User: The target is the toxin component of a toxin-antitoxin system from Actinomycetota.

Target sequence: MASERVFVLDQVPQRHPNVTKDDAATAWNHCLACTPAFDKDPDRYIAIGIDGKGRYVELVVIRKPGGLWLVIHAQTPPEQDIKRRLGFGRGN

Starting nanobody, numbered sequentially: QVQLQESGGGLVQAGGSLRLSCAASGNTIVDLDMGWYRQAPGKEREFVAAIGISGSTEYADSVKGRFTISRDNAKNTVYLQMNSLKPEDTAVYYCASLDPDYWGQGTQVTVSS

All structures here are computer models, and every effect on binding is predicted from them rather than measured.

The first mutant changes Ile53 to Tyr in the binder's CDR2. The isoleucine rests against target Asp10 and hydrogen-bonds to it through the backbone. Is binding gained or reduced?

Expert: Neither; predicted binding is about the same. Tyrosine keeps both contacts and adds hydrogen bonds to target Gln14 and the backbone of target Gln11. These may be too exposed to offer much over bonds to water. The starting design remains the parent.

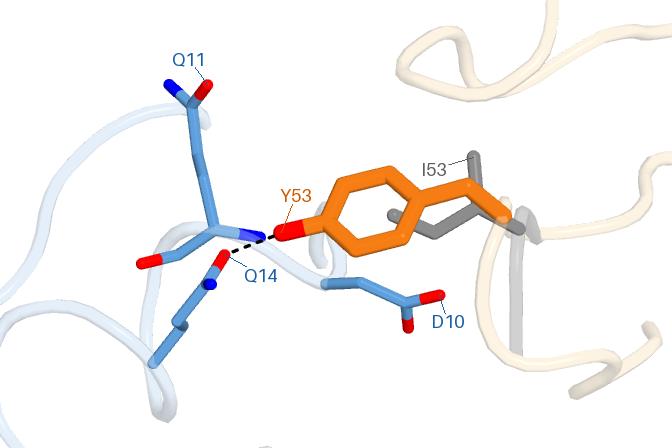
Ile53 to Tyr beside target Asp10, Gln11 and Gln14, with the old side chain gray, the new one orange and target residues blue. Each close-up shows one of several predicted models, with close polar atoms joined by dashes; a bond that most other predictions lack is treated as absent in the text.

User: Binder Gly52, also in CDR2, only grazes target Phe7 and Asp10. Does Gly52 to Ser improve on the parent?

Expert: Yes, predicted binding improves. Serine packs against Phe7 and hydrogen-bonds to Asp10, although binder Ile53 stops packing on that aspartate. A small hydroxyl side chain seems to suit the gap between the ring and the carboxylate. This mutant becomes the parent.

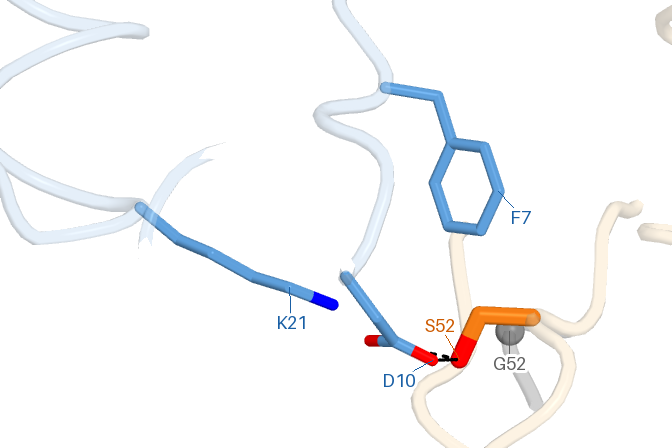
Gly52 to Ser with target Phe7, Asp10 and Lys21.

User: In CDR2, take Ile51 to Tyr, Ser52 to Glu and Ser54 to Ile together. Ile51 brushes target Phe7, Ser52 packs on it, and both serines hydrogen-bond to target Asp10. Is the target held more firmly?

Expert: No, it is predicted to be held far less firmly, and no reliable binding pose emerges. Both hydroxyls that served Asp10 are gone, and Glu52 would bring a like charge near it. That is a plausible cause, though the three changes cannot be separated.

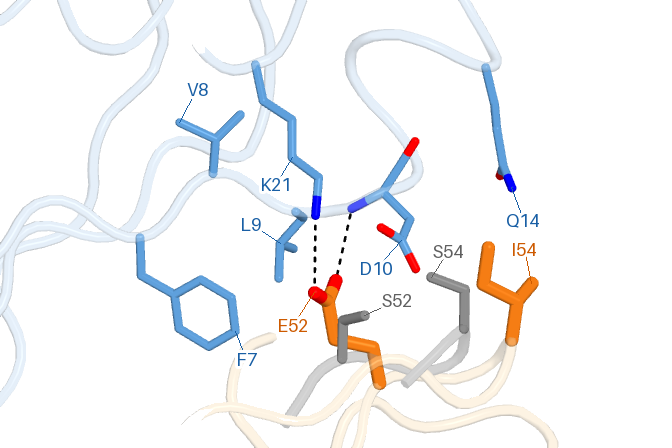
Ser52 to Glu and Ser54 to Ile near target Phe7, Asp10, Gln14 and Lys21.

User: Binder Leu98 in CDR3 lies against target Phe7 and Leu70, with a backbone hydrogen bond to target Lys64. Is Leu98 to Phe a gain-of-binding change?

Expert: No, it brings a large predicted loss, and the complex cannot be modelled with confidence. Both side chains are hydrophobic, so shape is the likely problem: a rigid ring may not fit where leucine does.

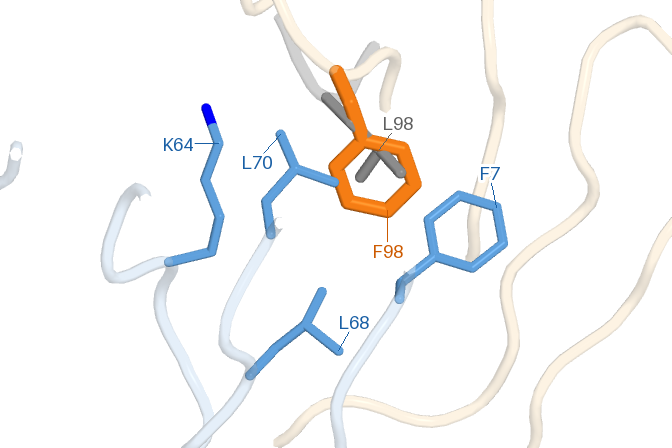
Leu98 to Phe among target Phe7, Lys64, Leu68 and Leu70.

User: What about Ile51 to Asp alone, at the CDR2 position that just brushes target Phe7? Does binding rise or fall?

Expert: It falls sharply in the prediction, leaving no trustworthy pose. So slight a contact does not explain this. Position 51 usually points into a nanobody's core, so a charge there may unsettle the loop that faces Asp10.

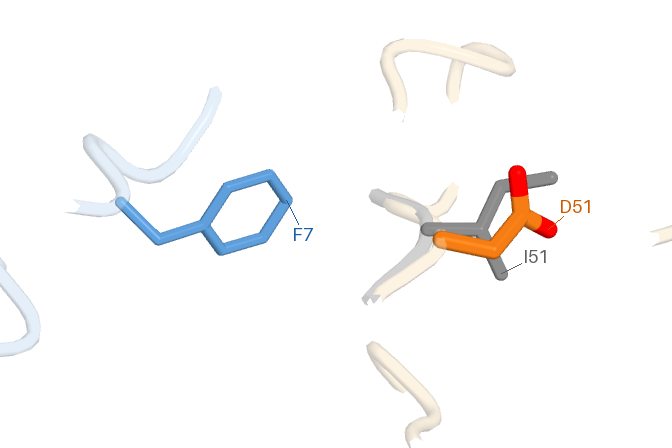
Ile51 to Asp near target Phe7.

User: Binder Asp31 in CDR1 has no consistent contact with the target. Does Asp31 to Gly bind better than the parent?

Expert: No, predicted binding is on a par. Glycine makes no lasting contact either. Elsewhere, binder Phe47 gains a backbone hydrogen bond to target Gly66 while binder Asp99 comes away from target Ile62, to no net effect. The parent stays.

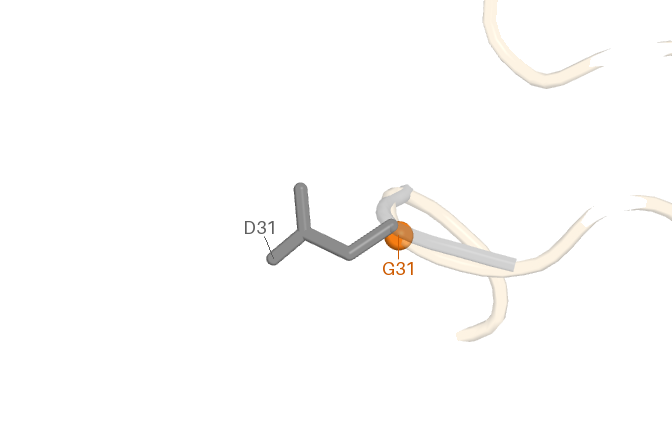
Asp31 to Gly, with no target residue close enough to draw.

User: The next mutant combines Tyr59 to Phe in CDR2 with Asp99 to Tyr and Asp101 to Gln in CDR3. Tyr59's backbone bonds to target Arg5, Asp99 sits against target Ile62, and Asp101 forms a salt bridge with target Lys64. Is the grip any firmer?

Expert: No, it is predicted to be much weaker, with no convincing pose. Glutamine cannot supply the charge that paired with Lys64, and tyrosine adds bulk beside Ile62. Either could matter, and the change at 59 cannot be excluded.

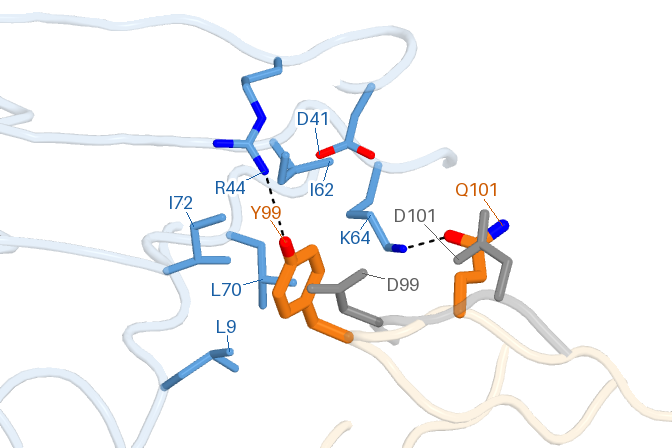
Asp99 to Tyr and Asp101 to Gln near target Ile62, Lys64, Leu70 and Ile72.

User: Consider Glu58 to Asp in CDR2, plus Leu98 to Gly and Asp99 to Thr. Glu58 packs on target Arg5 and Phe7 and pairs with the arginine's charge, Leu98 covers target Phe7 and Leu70, and Asp99 meets target Ile62. Does this mutant gain binding?

Expert: No, it is predicted to lose a great deal, and its placement on the target is uncertain. Glycine would leave the hydrophobic patch uncovered, and the shorter aspartate may reach Arg5 poorly. No single change can be blamed.

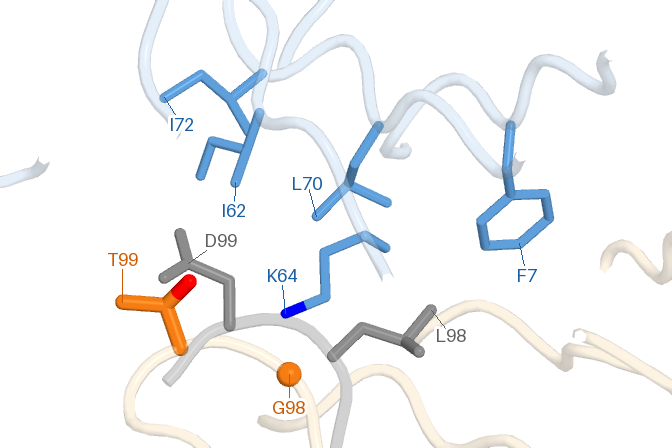
Asp99 to Thr and Leu98 to Gly, laid onto the parent's pose, with target Phe7, Ile62, Lys64 and Leu70.

User: Now Asp99 to Leu alone, where the binder's aspartate lies against target Ile62. Is binding gained or reduced?

Expert: Gained, by prediction. Leucine also packs on Ile62, and binder Phe47 picks up its backbone bond to target Gly66. The likely benefit is that a nonpolar side chain replaces a charge against a hydrophobic surface. Leu99 joins Ser52 in the new parent.

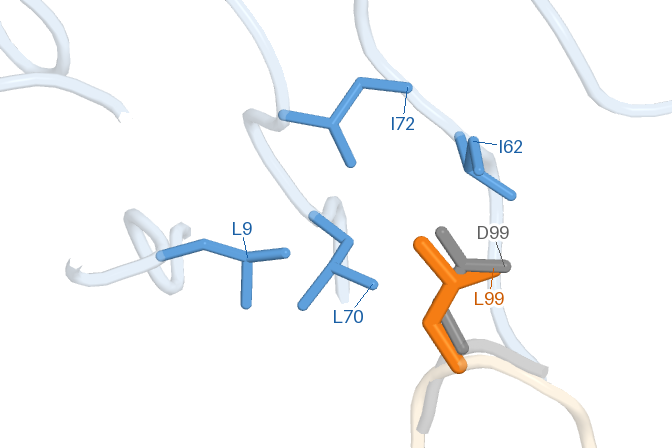
Asp99 to Leu beside target Leu9, Ile62, Leu70 and Ile72.

User: Suppose Ala50 to Val and Glu58 to Leu in CDR2 accompany Leu99 to Phe. Ala50 and Glu58 touch target Phe7, Glu58 also bridges to target Arg5, and Leu99 rests on target Ile62. Does this improve on the parent?

Expert: No, predicted binding declines. Val50 still touches Phe7, and Phe99 reaches target Ile72 as well as Ile62. Leu58 keeps its packing but loses the salt bridge, and the bond from binder Phe47 to target Gly66 disappears. The lost charge pair is a reasonable suspect, though it is not tested alone.

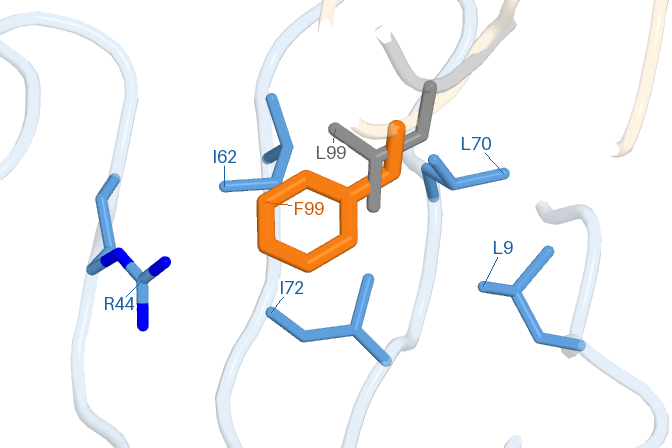
Leu99 to Phe with target Leu9, Ile62, Leu70 and Ile72.

User: Next come Thr28 to Ser in CDR1 and Ser54 to Lys and Ser56 to Asp in CDR2. Thr28 has no regular contact, Ser54 bonds to target Asp10 through backbone and side chain, and Ser56 skims target Phe7, Asp10 and Lys21. Is the target bound more firmly?

Expert: Yes, more firmly in the prediction. Asp56 forms a salt bridge with Lys21, despite sitting near the like-charged Asp10. Lys54 keeps the backbone bond and packs on Asp10, while Ser28 stays clear of the target. Binder Ile53 adds a backbone bond to Asp10, binder Phe47 packs on target Gly66, and binder Asp61 bonds to target Ser3. The salt bridge may drive the gain, but the credit belongs to the set, and all three changes enter the parent.

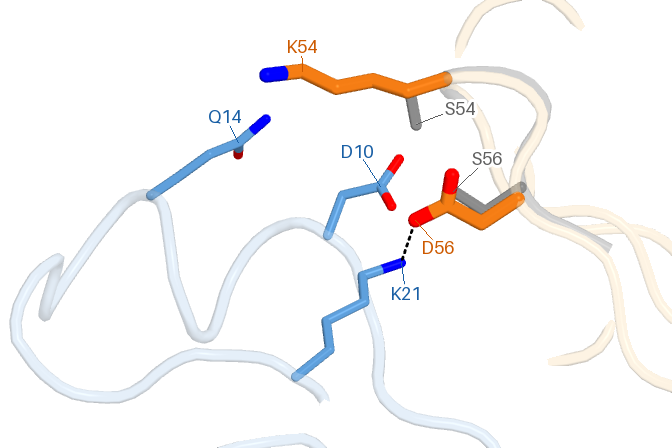
Ser56 to Asp and Ser54 to Lys with target Asp10, Gln14 and Lys21.

User: In this parent, binder Asp31 still has no steady partner on the target. Is Asp31 to Gly a gain here?

Expert: No, it is predicted to be neutral. Glycine stays out of the interface, and the bond between binder Asp61 and target Ser3 drops out at no evident cost. The parent keeps Asp31.

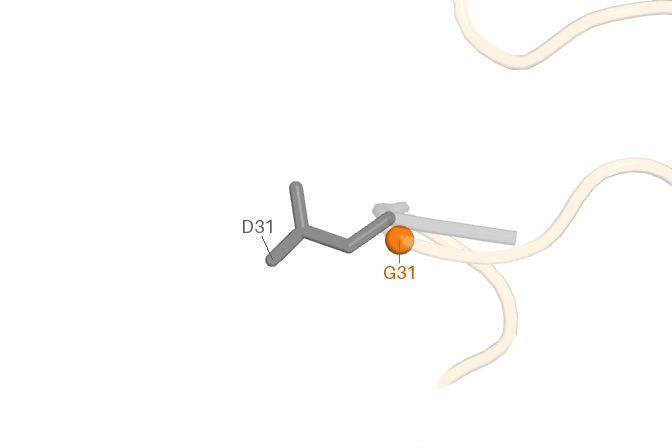
Asp31 to Gly, with no target residue in drawing range.

User: Take Ala50 to Met, Ser52 to His and Leu99 to Val. The first two positions pack on target Phe7, Ser52 also bonds to target Asp10, and Leu99 contacts target Ile62. Does binding go up or down?

Expert: Far down, by prediction, with no dependable pose. Two larger side chains probably crowd Phe7, and the serine's hydroxyl is lost. The shorter Val99 could also contribute.

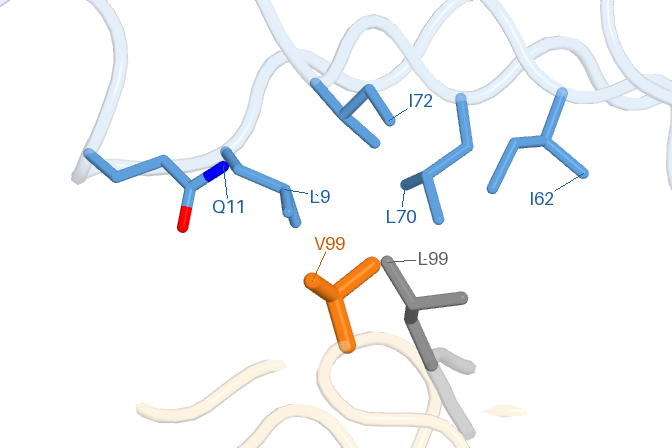
Leu99 to Val near target Leu9, Ile62, Leu70 and Ile72.

User: Another mutant has Asp31 to Gly, Lys54 to Ser and Leu99 to Asp. Asp31 is away from the target, Lys54 packs and makes a backbone bond at target Asp10, and Leu99 sits on target Ile62. Is it better than the parent?

Expert: No, predicted binding declines steeply. Ser54 hydrogen-bonds to Asp10, but Asp99 only grazes target Ile62, Lys64 and Leu70. Binder Phe47 stops packing on target Gly66, and binder Ile53 loses its bond to Asp10. Since Gly31 alone is neutral, positions 54 and 99 are the likelier causes, consistent with the earlier preference for leucine at 99.

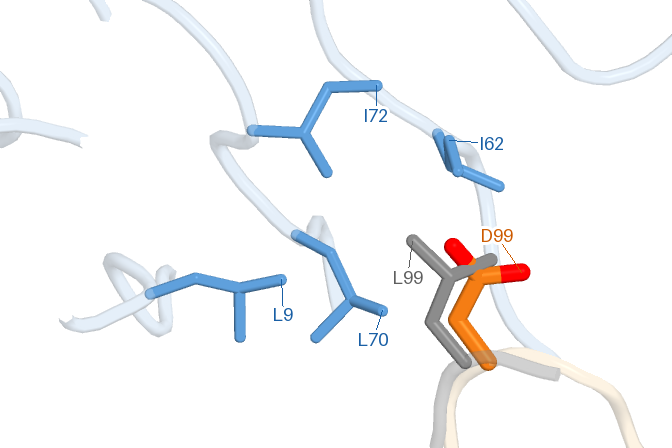
Leu99 to Asp beside target Leu9, Ile62, Leu70 and Ile72.

User: Does Lys54 to Leu alone, replacing the binder side chain that lies along target Asp10, give a firmer hold?

Expert: No, the predicted hold is about as firm. Leucine keeps the packing and the backbone bond, and only the link from binder Asp61 to target Ser3 is lost. The positive charge therefore seems dispensable. The parent keeps Lys54.

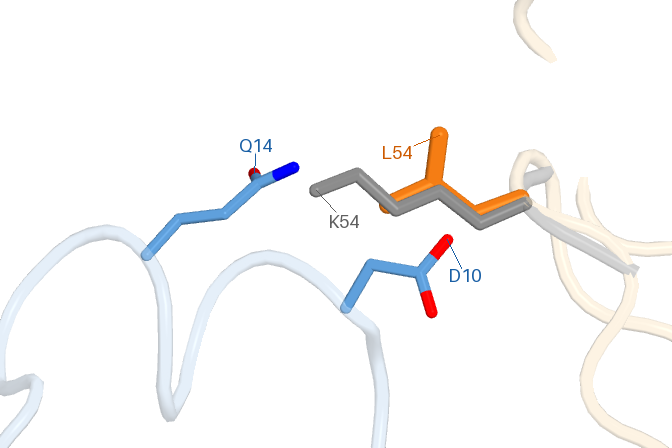
Lys54 to Leu with target Asp10 and Gln14.

User: Now combine Ala50 to Tyr, Lys54 to Met and Asp56 to Ile. Ala50 touches target Phe7, Lys54 lies on target Asp10, and Asp56 pairs with target Lys21. Is this a gain-of-binding mutant?

Expert: No, a large loss is predicted, and no credible pose is found. Because leucine is tolerated at 54, methionine is the least likely cause. Tyr50 may collide with Phe7, and Ile56 cannot form the salt bridge.

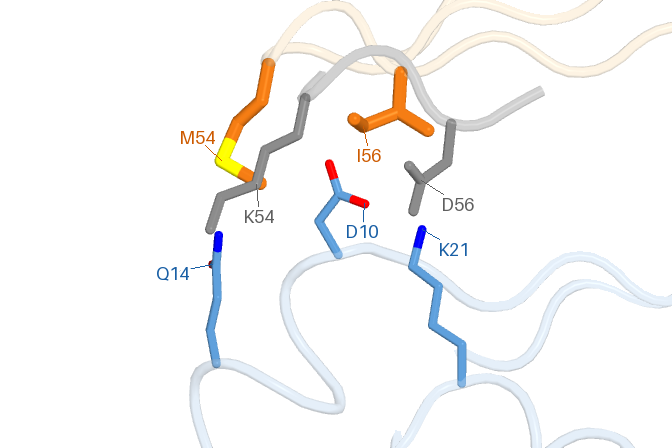
Asp56 to Ile and Lys54 to Met near target Asp10, Gln14 and Lys21.

User: Which design is best overall?

Expert: The one carrying Thr28 to Ser, Gly52 to Ser, Ser54 to Lys, Ser56 to Asp and Asp99 to Leu. It is predicted to bind far better than the start, with a confidently modelled interface.

Its sequence: QVQLQESGGGLVQAGGSLRLSCAASGNSIVDLDMGWYRQAPGKEREFVAAISIKGDTEYADSVKGRFTISRDNAKNTVYLQMNSLKPEDTAVYYCASLLPDYWGQGTQVTVSS

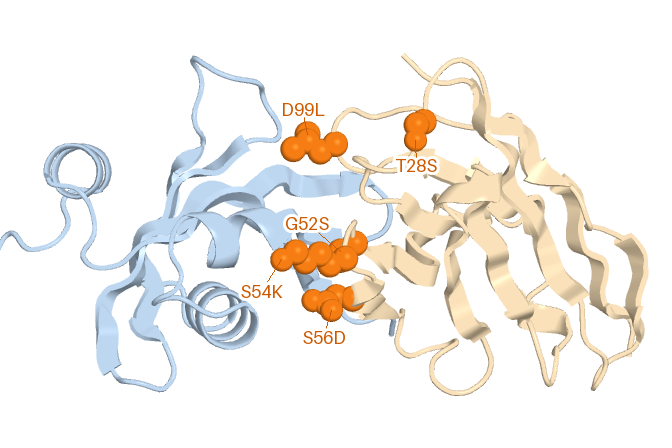
The final complex, with the target pale blue, the binder pale orange and side chains that differ from the start as orange spheres.

User: What does this target want from a binder?

Expert: The predictions favor well-fitted nonpolar side chains on the target's strands: binder Ala50 on Phe7, Leu98 on Phe7 and Leu70, and Leu99 on Ile62. The binder's framework extends the contact, with Phe47 on target Arg5, Gly66 and Leu68, and Trp103 on target Pro65.

At target Asp10, they favor a small hydrogen-bond donor at binder position 52 and backbone bonds from 53 and 54, where the side chains have some freedom. Acidic binder residues meet the surrounding positive charges: Glu58 and Asp61 at target Arg5, Asp56 at target Lys21, and Asp101 at target Lys64.

Single changes argue against phenylalanine at 98 and aspartate at 51 or 99. Less certainly, since the evidence comes from combined changes, the predictions also disfavor bulk at 50 and 52 and removing the acids at 56, 58 or 101.